# Reshaping a nanobody against UPF0102 protein HKN65_07290

The target is UPF0102 protein HKN65_07290, from Gammaproteobacteria.

Target sequence: MARRSTGAVGRRAERLACRYLEARGLRPVAQNFRRRGGEIDLLMLEDACLVVVEVRYRKSSAFIDPELTVDRHKQRRLVRTAALFLARHRHFAGHAMRFDVVSIEGHDKPRVRWIRDAFRPDDSKL

Starting nanobody, numbered sequentially: QVQLQESGGGLVQPGGSLRLSCAASGRTISDFILSWFRQAPGKEREFVATAILSRDIVFYADSVQGRFTVSRDNAKNTVYLQMNSLKPEDTAVYYCAILELGRDSEPPEYWGQGTQVTVSS

Backbone model:
Amino acid sequence: MARRSTGAVGRRAERLACRYLEARGLRPVAQNFRRRGGEIDLLMLEDACLVVVEVRYRKSSAFIDPELTVDRHKQRRLVRTAALFLARHRHFAGHAMRFDVVSIEGHDKPRVRWIRDAFRPDDSKL
Amino acid sequence: QVQLQESGGGLVQPGGSLRLSCAASGRTISDFILSWFRQAPGKEREFVATAILSRDIVFYADSVQGRFTVSRDNAKNTVYLQMNSLKPEDTAVYYCAILELGRDSEPPEYWGQGTQVTVSS
């Protein structure tokens, strides 16, 4: 993991997101989990569900609404990286997966938004 | 060691359909991440679809969503890409690629040889 590439602002945002979710009953499992081709900011546990959390930060802006969607390339990378985590941590094999976004706006008085199920897999007939 | 063999490519008119196959040998595919990629002449390889077979999860690129469907036949150890409503821009060599899920932190990636799909306008 390249701590310097994340930056102090991004790391602060991730810590705030983690504390925010902990206060709401989630337990941290991993932070900044990296593999070739992808990175997960936070992995949290809510009951029998492994929650992959993408953390977004922006400076306050009165003129721009935040974009909270996760594009398909990022979705693929997150899901692939989560699958690699699960393969190495077999005690989570029976857990569901969920993909959330936590958005943090501002610095001194940050506003936190938590989007549960920010994206889901496409329908499949596997 | 896993070997992949794609098949099912060919020439088709716009609006037509093709089904590609990716047959794996050496291992049961239930523990793989299987992806379809394509590469048109002079363009970079692009992701088409990714399946996490152990969890029945599939993601599609925006350009093919709603037109392409991934499925599998466990008895034949094969994954399929059903391509409907084909367009000239779908013309490319299609590859399947897999990552074997296991305890390896950086598992090796295995690629097929590719199969040509040509959509003639």
């Amino acid at each position: 993991m390249a701590r310097r590439s994340t930056g102090a602002v991004g790391r602060r945002a991730e810590r705030l997101a983690c504390r925010y979710l902990e206060a709401r009953g989630l337990r941290p499992v991993a932070q900044n989990f990296r593999r070739r081709g992808g990175e997960i900011d936070l992995l949290m546990l809510e009951d029998a569900c492994l929650v992959v959390v993408e953390v977004r930060y922006r400076k306050s802006s009165a003129f721009i609404d935040p974009e909270l969607t996760v594009d398909r390339h990022k979705q693929r990378r997150l899901v692939r990286t989560a699958a690699l985590f699960l393969a190495r941590h077999r005690h989570f094999a029976g857990h569901a997966m969920r993909f959330d976004v936590v958005s943090i706006e501002g610095h001194d008085k940050p506003r936190v938004r938590w989007i549960r199920d920010a994206f889901r897999p496409d329908d499949s007939k596997l | 060691q896993v070997q992949l063999q794609e098949s099912g490519g060919g020439l088709v008119q716009p609006g037509g359909s093709l089904r590609l196959s990716c047959a794996a040998s050496g291992r049961t595919i239930s523990d793989f991440i299987l992806s379809w990629f394509r590469q048109a002449p002079g363009k970079e390889r692009e992701f088409v679809a990714t399946a996490i077979l152990s969890r029945d999860i599939v993601f599609y690129a925006d350009s093919v969503q709603g037109r392409f469907t991934v499925s599998r036949d466990n008895a034949k150890n094969t994954v399929y890409l059903q391509m409907n409503s084909l367009k000239p821009e779908d013309t490319a060599v299609y590859y399947c690629a897999i990552l074997e899920l296991g305890r390896d932190s950086e598992p090796p990636e295995y690629w097929g040889q590719g199969t040509q799909v040509t959509v003639s306008s």

Every structure and binding effect here is a computed best guess, and none has been measured.

## The CDR2 and CDR3 loops

The first mutant is F59I/L101H. In CDR2, Phe59 rests against the target's Gln75, Val79, Phe119, Arg120 and Pro121, while CDR3's Leu101 meets target Ala83 and Leu84. The pair is predicted to bind far worse than the starting design, our baseline, and yields no reliable pose. Histidine may be too polar for its patch, or isoleucine the wrong shape.

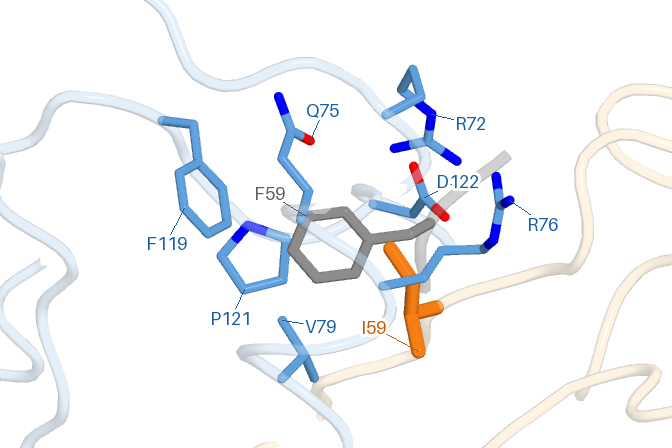
F59I near target Gln75, Val79, Phe119 and Pro121, with the old side chain gray, the new one orange and target residues blue. In every panel, a dashed line is a polar contact in that particular model; the text counts only contacts that most of the models share.

S105I/P108D changes only CDR3. Ser105 hydrogen-bonds through its backbone to target Arg35 and leans on Arg88, while Pro108 has no consistent partner. Computed binding drops sharply, leaving the nanobody's placement uncertain. Losing the proline could loosen the loop, or isoleucine could crowd it.

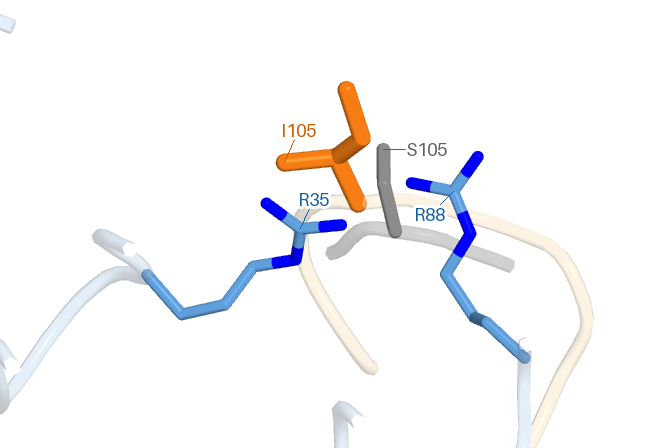
S105I overlaid on the baseline pose, beside target Arg35 and Arg88.

R55L/L101H again replaces the leucine facing target Ala83 and Leu84, along with Arg55, which lies against target Leu86 and hydrogen-bonds to the backbones of Ala93 and His95. This is predicted to be strongly deleterious, with no trustworthy complex. Leucine's side chain cannot make those bonds, though His101 is also a suspect.

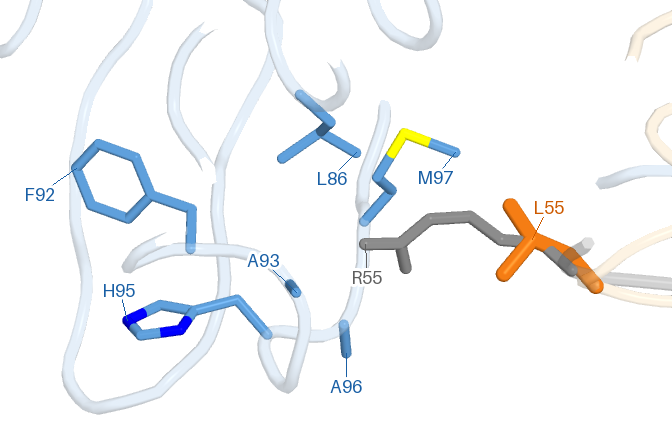
R55L overlaid on the baseline pose, near target Leu86, Ala93 and His95.

## CDR2 and the target's tail

V58L/F59L alters two neighbors. Val58 shares a backbone hydrogen bond with target Asp122 and touches Ser124 and Leu126, while Phe59 spans the Val79 helix and the tail around Pro121. The mutant is predicted to bind more tightly, and becomes the baseline.

Leu58 keeps the backbone bond and Ser124, but leaves Leu126. Leu59 trades target Phe119 and Arg120 for Arg76, and the binder's Ile57 now reaches Val79. A few contacts disappear, including the bond from binder Gln65 to Asp122. The smaller residue at 59 may let CDR2 settle against the helix, although either substitution could supply the gain.

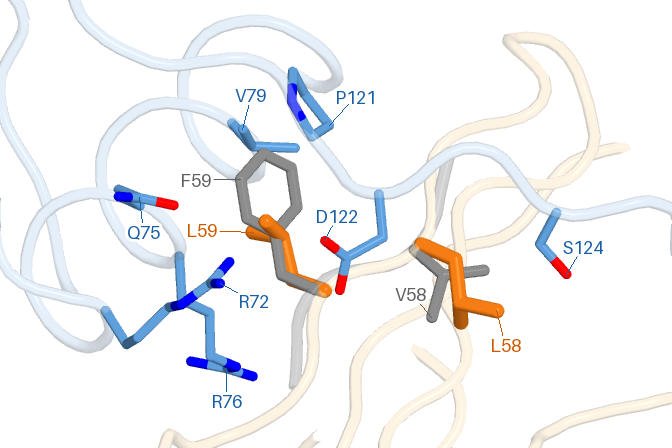
V58L/F59L among target Gln75, Arg76, Val79, Pro121, Asp122 and Ser124.

Next comes L53I/I57M. Leu53 contacts target Leu126, and Ile57 sits against Val79 and Pro121. Computed binding goes up, so both substitutions join the baseline. Ile53 retains Leu126, which the framework's Val70 now also touches. Met57 keeps Pro121 and swaps Val79 for target Met97. Its long, flexible chain plausibly suits that deeper nonpolar spot, but its contribution is not separated from that of Ile53.

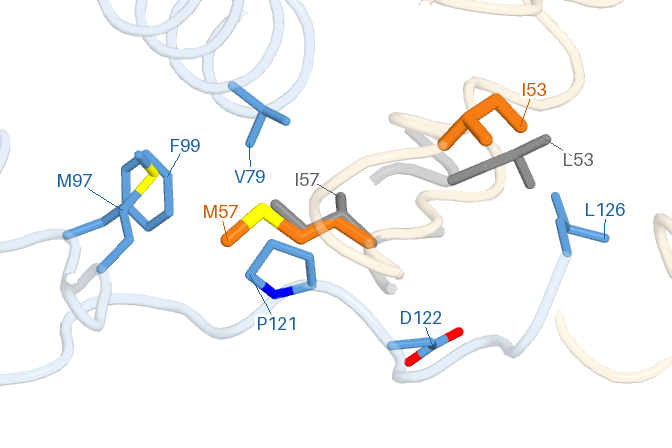
L53I/I57M with target Val79, Met97, Pro121 and Leu126.

## The target's arginine-rich helix

L59R/D104G replaces the leucine nestled among target Gln75, Arg76, Val79 and Pro121, plus an aspartate that grazes Arg88. The result is predicted to bind much more weakly, and no dependable pose emerges. Charge is a likely reason, since both substitutions make the binder more positive opposite an already positive surface.

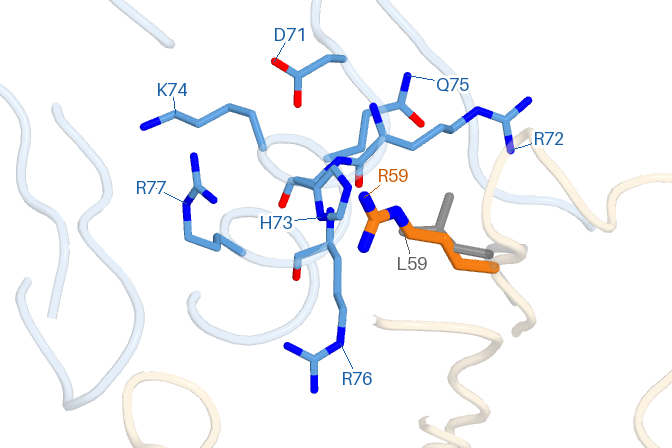
L59R overlaid on the baseline pose, facing target Arg72, Gln75 and Arg76.

In G102I/R103Q, the original glycine just brushes target Ala87 and Arg88, and Arg103 bonds to Arg88 through its own backbone. The change is predicted to be neutral, and the baseline stays. Ile102 only skims Ala87 and Arg90, while Gln103 lies against Arg88 and bonds to its backbone. This edge of the interface seems to tolerate different side chains.

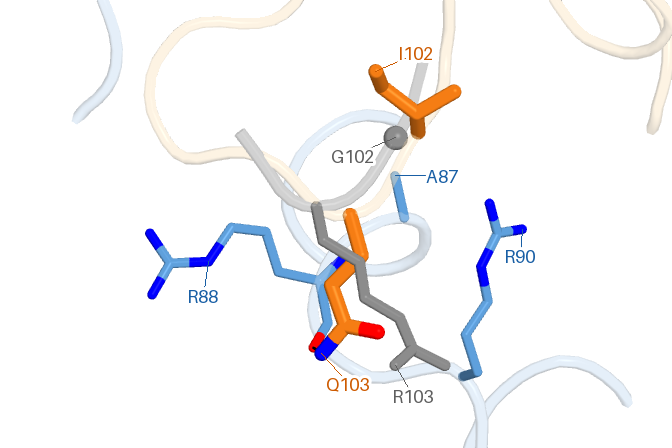
G102I/R103Q beside target Ala87, Arg88 and Arg90.

I52R/L58N takes out Ile52, which covers target Val79 and Ala83, and Leu58, which pairs with Asp122's backbone and touches Ser124. Computed binding falls steeply, with no credible pose. Putting a charge against nonpolar helix residues is probably costly, and asparagine may support the tail less well than leucine.

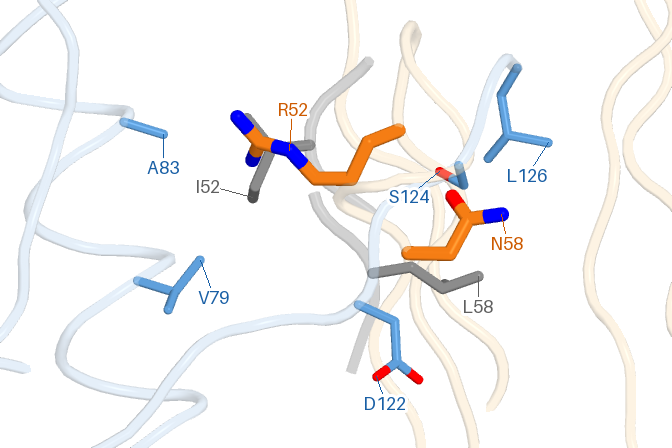
I52R/L58N overlaid on the baseline pose, near target Val79, Ala83, Asp122 and Ser124.

## Positions 58 and 59, paired with CDR3

L59F/S105W restores phenylalanine where leucine meets target Gln75, Arg76, Val79 and Pro121. It also enlarges Ser105, now only lightly touching Arg35 and Arg88. This mutant is predicted to bind worse.

Phe59 regains Phe119 and Arg120 but loses Arg76, and Trp105 remains marginal. The tail's contacts rearrange: binder Asp56 bonds to Leu126's backbone instead of Ser124's, and binder Ile53 and Val70 lose Leu126. The ring may disturb the tail's fit, which would agree with the earlier gain from V58L/F59L, though tryptophan could share the blame.

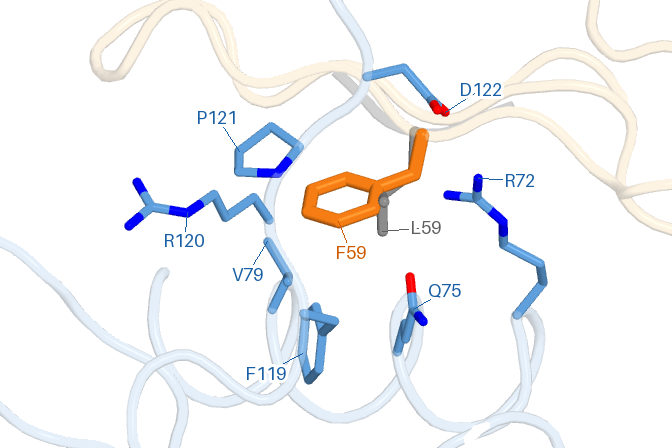
L59F among target Gln75, Val79, Phe119, Arg120 and Pro121.

L58Y/G102L adds bulk at the leucine beside target Asp122 and Ser124, and at the glycine near Ala87 and Arg88. Computed binding goes down and the pose shifts. Tyr58 has no stable partner, and Leu102 ends up grazing target Pro28 and Val29. Binder Ile52, Ile53 and Arg55 lose Val79, Leu126 and Leu86, respectively. Because position 102 accepted isoleucine in another pairing, tyrosine looks the likelier cause.

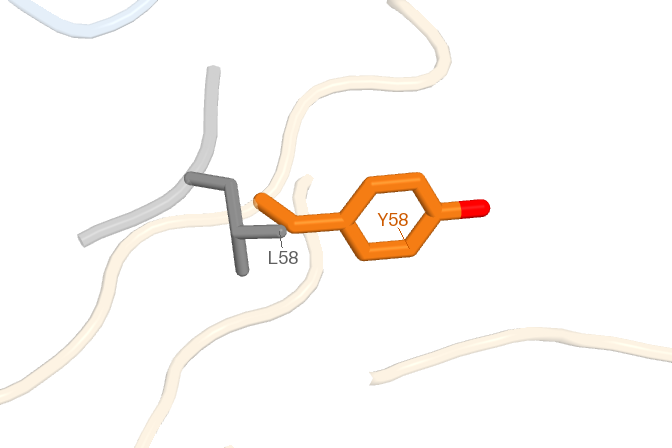
L58Y, with the baseline binder overlaid on the new pose and no target residue near enough to draw.

L58T/L99M changes the same tail-facing leucine together with Leu99, which in this baseline rests on target Leu84. The combination is predicted to bind far more weakly. Thr58 preserves the Asp122 backbone bond but loses Ser124, and Met99 scarcely reaches Arg80. Binder Ser35 also loses its bond to Arg76, and Phe47 leaves target Arg72 and His73. Small local changes may tilt the nanobody off the helix, but the contacts do not show how.

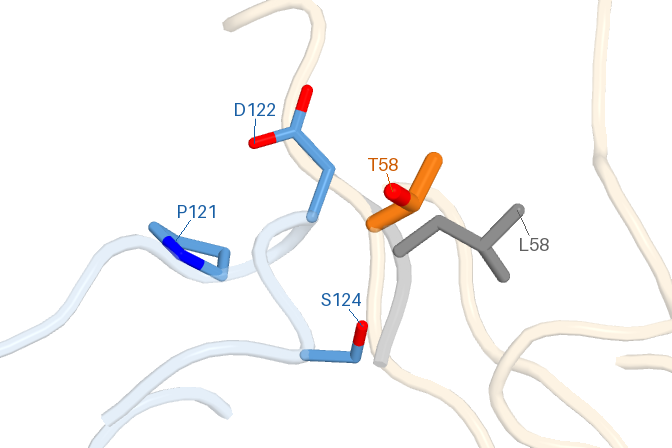
L58T beside target Pro121, Asp122 and Ser124.

## CDR3 and the surrounding anchors

L99A/E106Y replaces the leucine on target Leu84 and the glutamate that forms a salt bridge with Arg36. It is predicted to be severely deleterious, and the binder finds no convincing position. Losing nonpolar bulk and a complementary charge together could leave CDR3 poorly anchored.

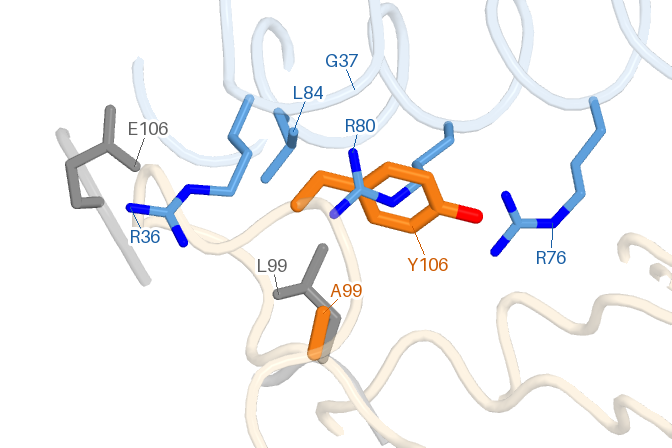
L99A/E106Y overlaid on the baseline pose, near target Arg36, Arg80 and Leu84.

R55G/D104W involves the arginine that holds target Leu86, Ala93 and His95, and the aspartate at the fringe of Arg88. Computed binding plunges, again without a reliable pose. Glycine gives up all of arginine's reach, echoing R55L. However, this is also another loss of Asp104, whose charge may matter despite its light contact.

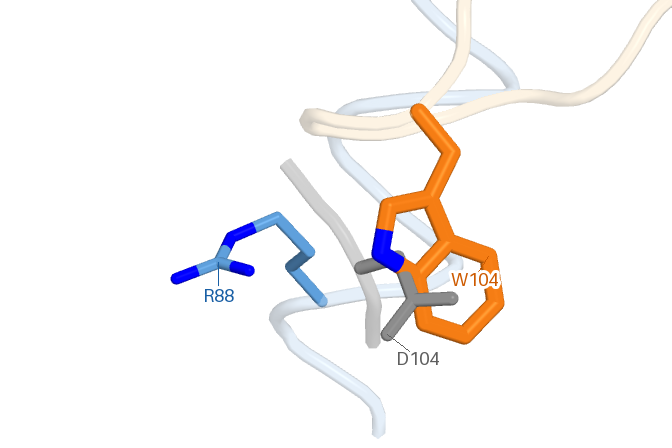
D104W overlaid on the baseline pose, next to target Arg88.

L99I/R103N swaps the leucine against target Leu84 and the arginine whose backbone bonds to Arg88. Predicted binding is essentially unchanged, so the baseline stands. Ile99 rests on Arg80 instead, and Asn103 keeps the backbone bond. Isoleucine probably preserves enough branched bulk, and a main-chain bond need not depend on the side chain.

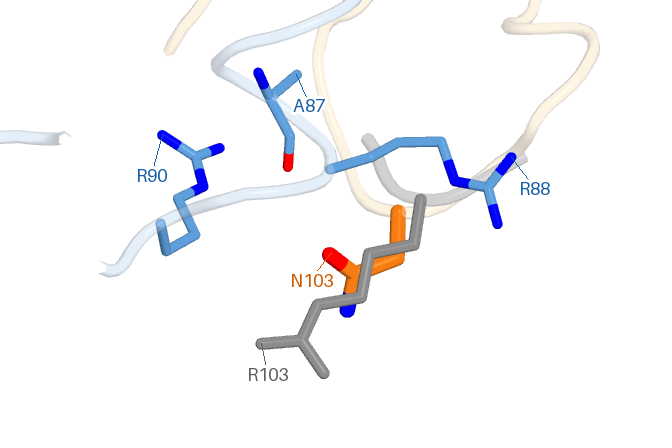
R103N near target Ala87, Arg88 and Arg90.

I33P/L58Y combines a change at CDR1's Ile33, which lies against target Arg80 and Ala83, with tyrosine at the leucine beside Asp122 and Ser124. It is predicted to bind far worse, with no dependable complex. Tyr58 has already accompanied a decline, and proline may add to it by distorting CDR1.

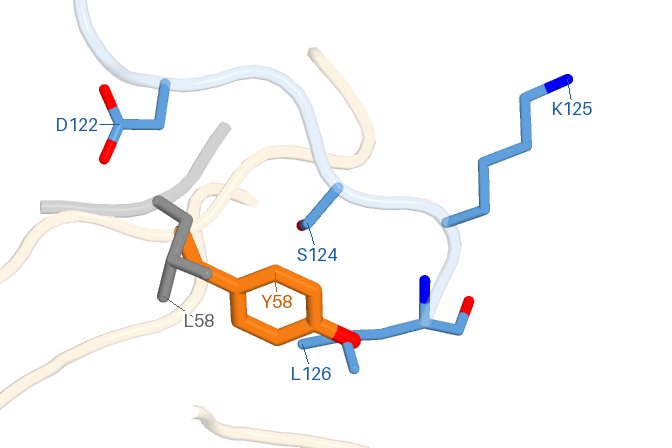
L58Y overlaid on the baseline pose, along target Asp122, Ser124, Lys125 and Leu126.

## The whole interface

The best design carries L53I/I57M/V58L/F59L, all in CDR2. It has a confidently modelled interface and is predicted to bind far better than the starting nanobody.

Final sequence: QVQLQESGGGLVQPGGSLRLSCAASGRTISDFILSWFRQAPGKEREFVATAIISRDMLLYADSVQGRFTVSRDNAKNTVYLQMNSLKPEDTAVYYCAILELGRDSEPPEYWGQGTQVTVSS

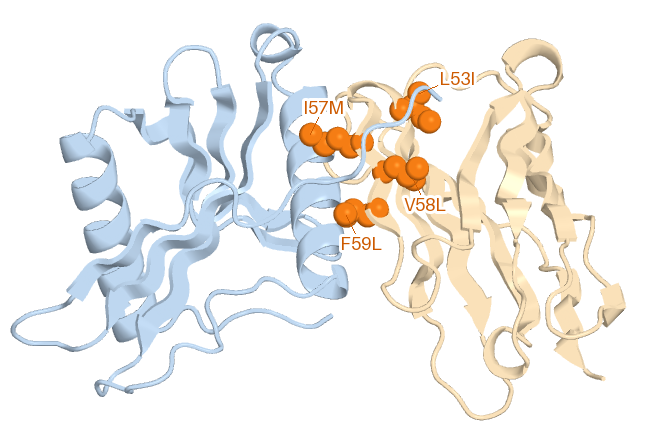
The final complex, with the target pale blue, the binder pale orange and the substituted side chains as orange spheres.

Since every mutant changes two residues, preferences at single positions remain inferences. The predictions favor a nonpolar, nonaromatic CDR2 surface between the target's helix and tail. That means Ile53 on Leu126, Met57 reaching Met97 and Pro121, Leu58 pairing with Asp122's backbone, and Leu59 against Val79 and Arg76.

They also favor keeping aliphatic side chains at binder positions 33, 52, 99 and 101, over the helix from Val79 to Ala87. Polar anchors surround this patch. Binder Ser35 and Thr50 bond to Arg76, Arg55 reaches the backbones of Ala93 and His95, and Asp62 and Glu106 pair with target Arg72 and Arg36. Binder positions 102 and 103 appear more forgiving.

The changes to avoid, on these predictions, are arginine at 52 or 59, histidine at 101, and tyrosine or small polar residues at 58. Removing the binder's Arg55, Asp104 or Glu106 also looks risky.